# Fitting a minibinder to an acidic surface and a strand edge

This site poses a mixed chemical problem. Acidic side chains are costly to shield from water without a polar partner, while the neighbouring valine-rich strand presents both greasy surface and backbone groups available for hydrogen bonding. The target is a DUF7587 domain-containing protein, and the binder has 66 residues. All structures and shifts in binding here are computed, and none has been checked by measurement.

Target sequence: MAEYGYRYRYFYRVEDEHSQAVTTPGKGISAAGRAGINLGATYGNQAEELRWNLQNHLDWSSNYESPFISAYDDEDVAFSIAEGRKEKLGRQHVTVTKIDVSKVHGQVEFRELRPLAERLGIWIPDKAYHNSEREWIFLHDIPDEAVVGVVEF

Starting binder: MLVAARPSADPDYRAEFEFLRRGRLARLRVPRRAAGRFPVRFRSPASGRVLAAEMDAEELLRLLAR

Folding the sequences together gives this model.
């Protein structure tokens, strides 16, 4: 687990019918895309690929299938976002999935969004910025064993 | 804050909890295969205080079920 393990054990993913990444009972959470990403990349082609994928992930108008799964490190933040999707955006099927990374037996890769974007020189688009404070991104999959609850709004 | 608990009729889940947030009910469903404990807030039947704890679904069902 990363150096954040004691304080950043629980994550909360907001999902609706427009979300690219999908939570399936018994199968965990899967990103739409499978691009090979080194989340630690700092220079060269791997860093360019990471930057491009993250920029597209943050662009809500993009059709690109992101290899990332967004989640938040604060339950109240996630619930507020979910309520806003229901009430302000008119989404019909809004859930928050509770994730406990301490339950994972294998590997799960994730990074805090704002420090990552700063390192990569990415400007977070205005539409995404308000929610980005508590946002983390996960790579490819969150195993089913980490899914400990699903809240329906 | 959790206000109700019941076993789930859905085989993919083992428990359902209702909670209030800003005056609205929401439903927490615990997957059947979910292991271990999870953080919850609830009003204790014994003391009347709002408690925060890590509990498994079966413990919560025993404390809050009707």
């Amino acid at each position: 687990m990363a150096e954040y393990g004691y304080r950043y054990r629980y994550f909360y993913r907001v999902e609706d019918e427009h979300s690219q990444a999908v939570t399936t009972p018994g199968k965990g959470i899967s990103a739409a895309g499978r691009a090979g990403i080194n989340l630690g990349a700092t220079y060269g082609n791997q860093a360019e690929e990471l930057r491009w994928n993250l920029q597209n992930h943050l662009d809500w108008s993009s059709n690109y299938e992101s290899p990332f799964i967004s989640a938040y490190d604060d339950e109240d933040v996630a619930f507020s976002i979910a309520e806003g999707r229901k009430e302000k955006l008119g989404r019909q099927h809004v859930t928050v999935t509770k994730i406990d990374v301490s339950k994972v037996h294998g590997q799960v890769e994730f990074r805090e969004l704002r420090p990552l974007a700063e390192r990569l020189g990415i400007w977070i688009p205005d539409k995404a910025y308000h929610n980005s404070e508590r946002e983390w991104i996960f790579l490819h999959d969150i195993p089913d064993e980490a899914v400990v609850g699903v809240v329906e709004f | 804050m959790l206000v109700a608990a019941r076993p789930s009729a859905d085989p993919d889940y083992r428990a359902e909890f209702e909670f209030l947030r800003r005056g609205r009910l929401a439903r927490l469903r615990v997957p059947r295969r979910a292991a271990g404990r999870f953080p919850v807030r609830f009003r204790s039947p014994a003391s009347g205080r709002v408690l925060a704890a890590e509990m498994d679904a079966e413990e919560l069902l025993r404390l809050l079920a009707r």

## D12H

The binder's loop residue Asp12 has no steady target contact. Does D12H favour binding or disfavour it?

Prediction: It favours binding. His12 rests against the target's Pro25, probably because its ring suits that nonpolar surface, although binder Pro39 leaves target Tyr10. This variant becomes the running best.

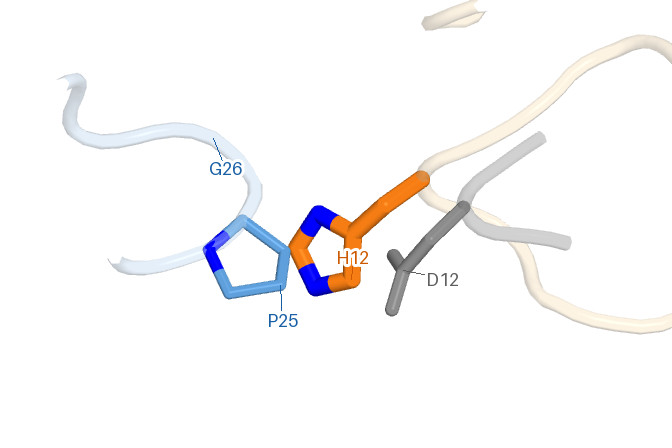
D12H near target Pro25 and Gly26, with the old side chain gray, the new one orange and target residues blue. The close-ups each come from a single predicted structure, whose polar contacts are dashed; the text goes by what most predictions agree on, which may be fewer bonds.

## R29A

Arg29, in the binder's third strand, pairs backbones with target Val150 and lies against Glu152, forming a salt bridge. Is it true that R29A changes binding very little?

Prediction: False; binding deteriorates. The backbone pairing survives, and binder Arg33 gains a salt bridge to target Asp144, but Glu152 loses a polar partner, the likely cost. Arg29 stays.

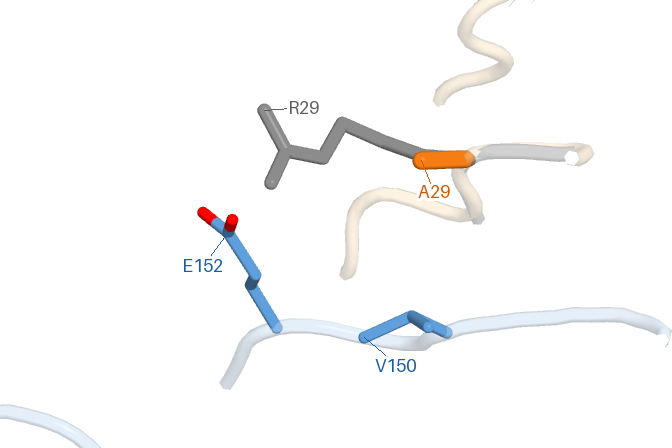
R29A with target Val150 and Glu152.

## R33H

In the running best, binder loop residue Arg33 makes no lasting contact. Will the target be bound less tightly after R33H?

Prediction: No, more tightly. His33 hydrogen-bonds to the backbone of target Asp144 and Val147 and nestles against Asp144 and Glu145. A compact polar ring seems to fit here, and the change is kept.

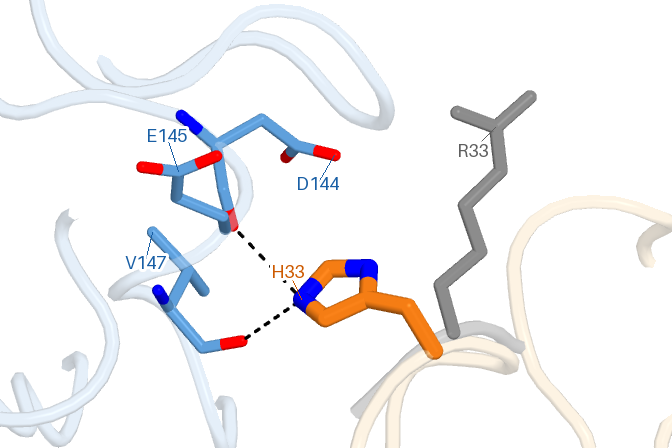
R33H with target Asp144, Glu145 and Val147.

## R27Y

The binder's strand residue Arg27 holds target Glu152 through backbone pairing and a salt bridge. Could you say whether R27Y is favourable?

Prediction: Neutral, neither favourable nor harmful. Tyr27 keeps only the backbone pairing, suggesting that this salt bridge adds little. The running best is unchanged.

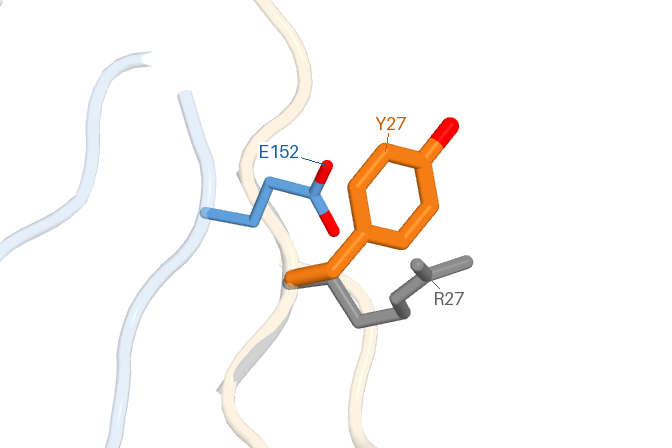
R27Y with target Glu152.

## R29N

Binder Arg29 still pairs with target Val150 and bridges to Glu152. Does R29N help binding or hinder it?

Prediction: Neither, it seems. Asn29 keeps the pairing and adds hydrogen bonds to Glu152 and the Val150 backbone. Unlike alanine, it remains a polar partner, which may matter more than charge. Arg29 is retained.

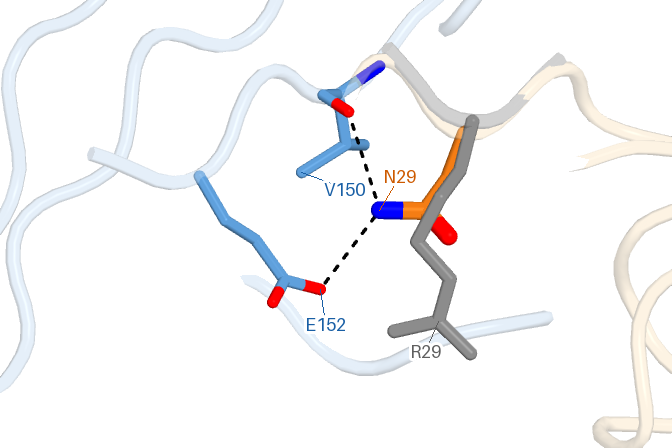
R29N with target Val150 and Glu152.

## G36T

Gly36, in a binder loop, has no stable contact. True or false: G36T makes little difference to binding?

Prediction: False; binding improves. Thr36 settles against target Val148, and covering that surface plausibly outweighs the hydrogen bond lost between binder Arg22 and target Ser80. Thr36 is carried forward.

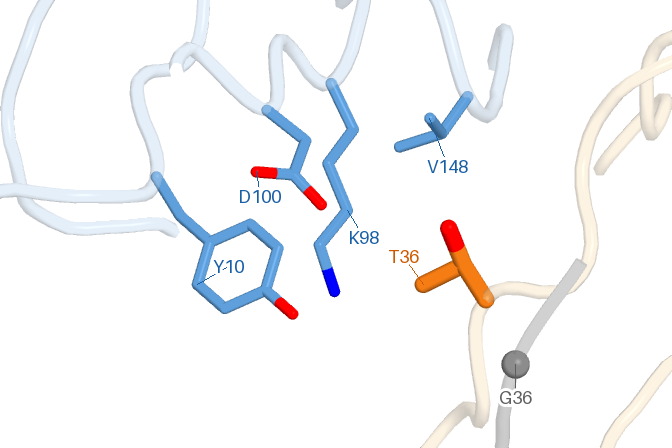
G36T with target Tyr10, Lys98, Asp100 and Val148.

## A34Y

Ala34, in the same binder loop, touches target Val148. Will binding be weaker after A34Y?

Prediction: Yes, much weaker. The model cannot place this binder reliably, so its contacts are unknown; tyrosine may simply be too large. Ala34 stays.

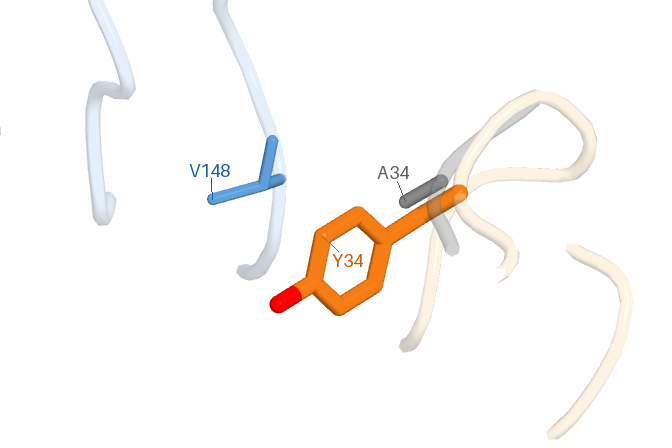
A34Y with target Val148.

## L28F

The binder's strand residue Leu28 lies on target Gly149 and Val151. May I ask whether L28F is a favourable change?

Prediction: No, strongly unfavourable. Phe28 touches the same residues, while binder Thr36 trades its packing on target Val148 for a hydrogen bond to that residue's backbone. The contacts hardly explain so large a loss, though the ring may fit poorly. Leu28 remains.

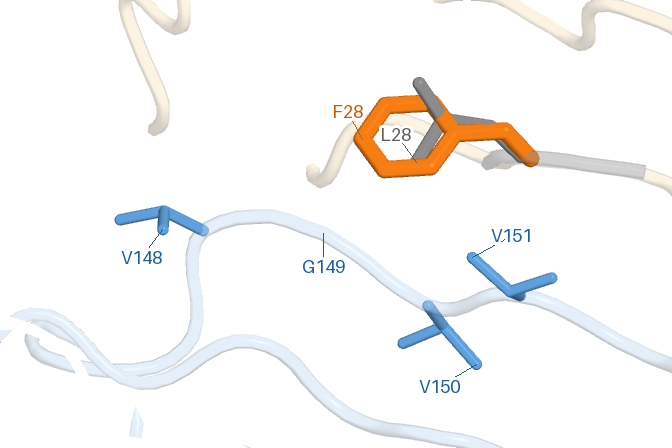
L28F with target Val148, Gly149, Val150 and Val151.

## L28Q and F38R

Binder Leu28 covers target Gly149 and Val151, while Phe38, in the binder's fourth strand, just grazes target Lys98 and Val148. Do L28Q and F38R together favour binding or disfavour it?

Prediction: They disfavour it greatly. Gln28 retains only Val151, and Arg38 reaches target Phe79 and forms a salt bridge with Glu75. Losing hydrophobic side chains may be the cost, but neither change can be blamed alone. Both are dropped.

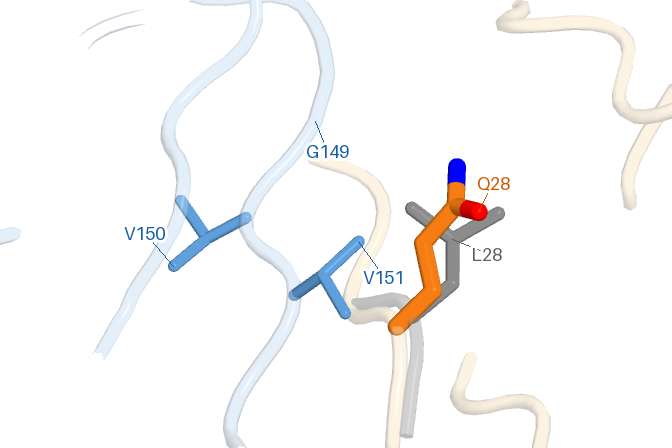
L28Q with target Gly149, Val150 and Val151.

## R24Y

Arg24, in the binder's third strand, lies along target Glu87 in a salt bridge. Is it true that R24Y leaves binding much as it is?

Prediction: False; binding deteriorates sharply. No trustworthy arrangement of the complex emerges, so losing the charge pair is only a plausible explanation. Arg24 stays.

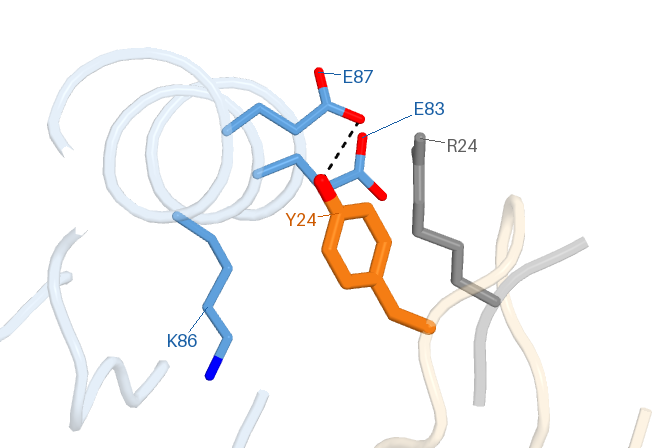
R24Y with target Glu83, Lys86 and Glu87.

## L60M

Leu60, in the binder's helix, has no steady contact with the target. Will the target be held less tightly after L60M?

Prediction: No, more tightly. Met60 makes no steady contact either, and binder Phe19 loses target Val151, so the contacts leave this gain unexplained. The variant becomes the running best.

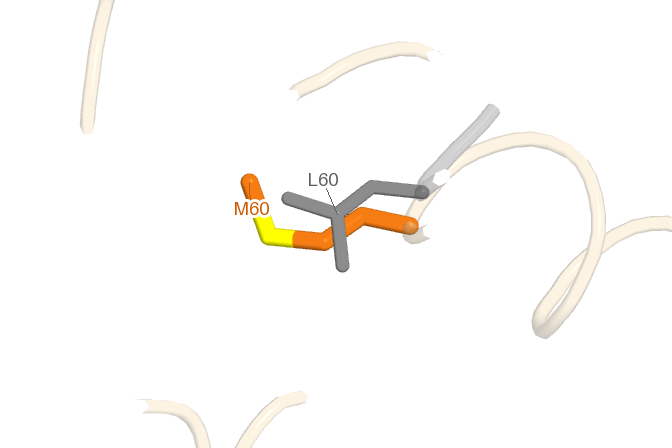
L60M, with no target residue near enough to draw.

## A34G

Binder Ala34 rests its methyl group on target Val148. Could you tell me whether A34G benefits binding?

Prediction: No, it is unfavourable. Gly34 loses that contact, although the backbone of binder Arg37 gains a hydrogen bond to target Lys98. The methyl probably fills a small space that glycine leaves empty. Ala34 is retained.

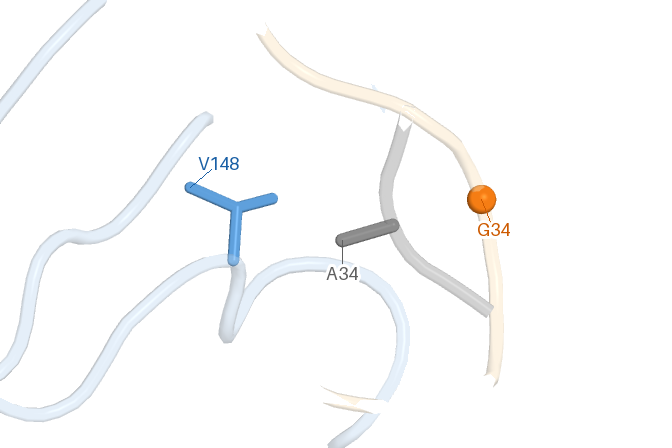
A34G with target Val148.

## P7R and A35D

Neither Pro7, in the binder's first strand, nor its loop residue Ala35 touches the target steadily. Do P7R and A35D help or hinder binding?

Prediction: They help. Asp35 forms a salt bridge with target Lys103, while Arg7 makes no lasting contact. Binder Phe19 regains target Val151, and binder His12 and Arg21 lose packing on target Gly26 and Glu83, respectively. The new bridge is a plausible cause, but it is not tested alone. Both changes are kept.

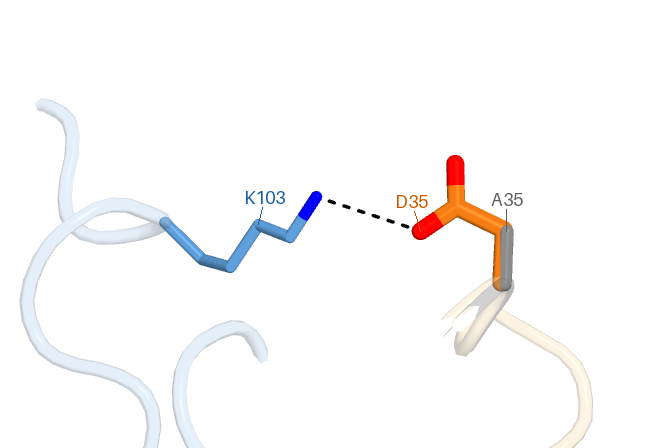
A35D with target Lys103.

## R37E and F38D

The binder's loop residue Arg37 brushes target Lys98, and binder Phe38 now leans on it. True or false: R37E with F38D barely affects binding?

Prediction: False; binding deteriorates greatly. Glu37 has no steady partner. Asp38 bridges to target Arg9 and Lys103, hydrogen-bonds with Tyr10 and Lys98, and touches Val148, but sits near the like-charged Asp100. Elsewhere contacts are reshuffled, and binder Arg21 loses its bridge to target Asp76. Repulsion or the missing ring may contribute, though the changes cannot be separated. Neither is kept.

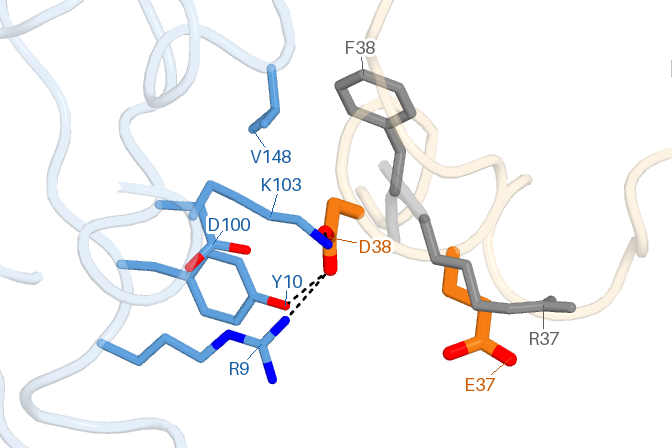
F38D and R37E with target Arg9, Tyr10, Asp100, Lys103 and Val148, the old binder laid onto the new pose.

## A26Q and T36G

The binder's strand residue Ala26 touches target Phe153, and its Thr36 touches Val148. Will binding be looser after A26Q and T36G?

Prediction: Yes, far looser. Gln26 still meets Phe153, but Gly36 gives up Val148, and binder Phe19 and Arg22 lose target Val151 and Ser80, respectively. Undoing the earlier gain at position 36 probably contributes; the share of Gln26 is unknown. Both changes are discarded.

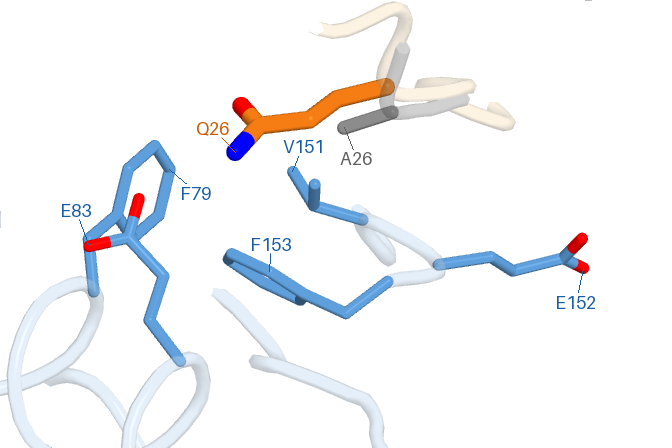
A26Q with target Phe79, Glu83, Val151, Glu152 and Phe153.

## T36D

Binder Thr36 sits against target Val148. Would you say that T36D is favourable?

Prediction: It is neutral. Asp36 keeps Val148, bridges to target Arg9 and Lys103, and hydrogen-bonds to Tyr10, but presses against Asp100. Repulsion and the cost of shedding water may cancel the gains. Thr36 stays.

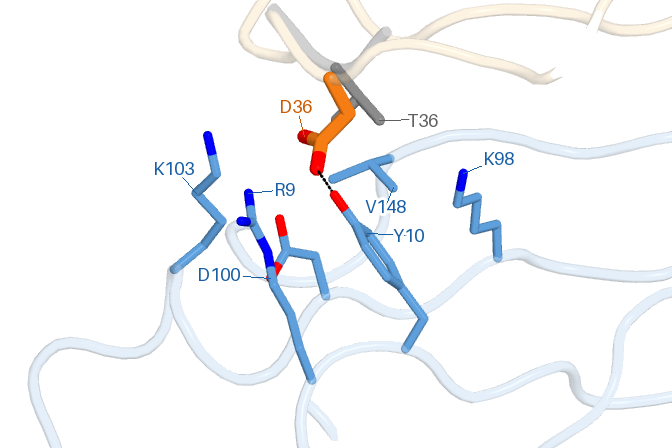
T36D with target Arg9, Tyr10, Lys98, Asp100, Lys103 and Val148.

## A34L

Binder Ala34 remains in contact with target Val148. Does A34L favour binding or disfavour it?

Prediction: It strongly disfavours binding. Leu34 touches target Val148 and Lys103, but the binder shifts, its Asp35 losing Lys103, Thr36 losing Val148 and Arg22 losing Ser80. Taken with tyrosine and glycine, this suggests a space sized for a methyl group. Ala34 stays.

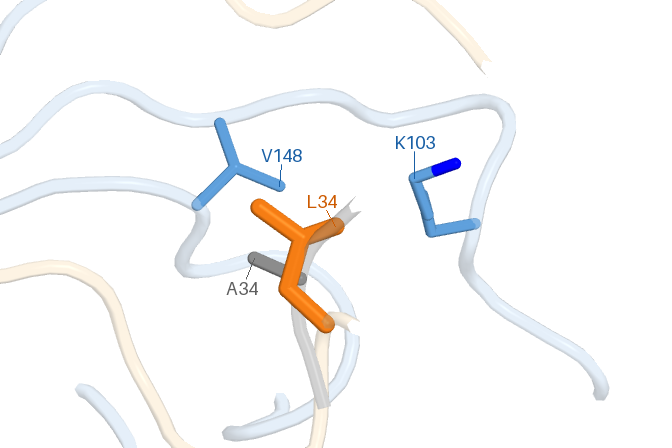
A34L with target Lys103 and Val148.

## The final design

The overall best carries P7R, D12H, R33H, A35D, G36T and L60M. It is predicted to bind far better than the start, with a confidently modelled interface.

Final binder: MLVAARRSADPHYRAEFEFLRRGRLARLRVPRHADTRFPVRFRSPASGRVLAAEMDAEEMLRLLAR

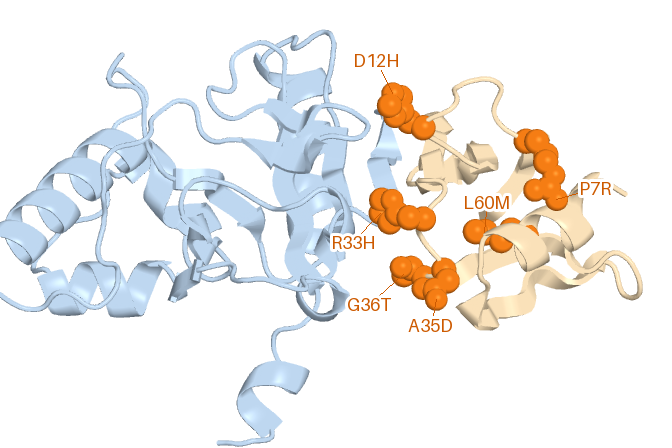
The final complex, with the target pale blue, the binder pale orange and side chains that differ from the start as orange spheres.

## What does this target want from a binder?

The predictions favour a strand paired with target Val150 and Glu152 through binder positions 29 and 27. Position 29 prefers a polar partner for Glu152, arginine or asparagine, while 27 also tolerates tyrosine. Between them, leucine at 28 suits target Gly149 and Val151.

On the target's acidic helix, the model supports keeping binder Arg24 opposite Glu87. Binder Arg21 and Arg22 pair with target Asp76 and Glu83, and binder Phe19 covers Phe79 and Val151, though none of these positions is varied.

In the loops, the predictions favour histidine at 12 and 33, alanine at 34, and threonine or aspartate at 36 against target Val148. Asp35, facing target Lys103, has support only in combination with Arg7.

They argue against enlarging or removing the side chain at 34, against phenylalanine at 28, and against tyrosine at 24. Both variants that put a charge in place of binder Phe38 also fare badly, each alongside another change, so extra salt bridges alone do not ensure better predicted binding.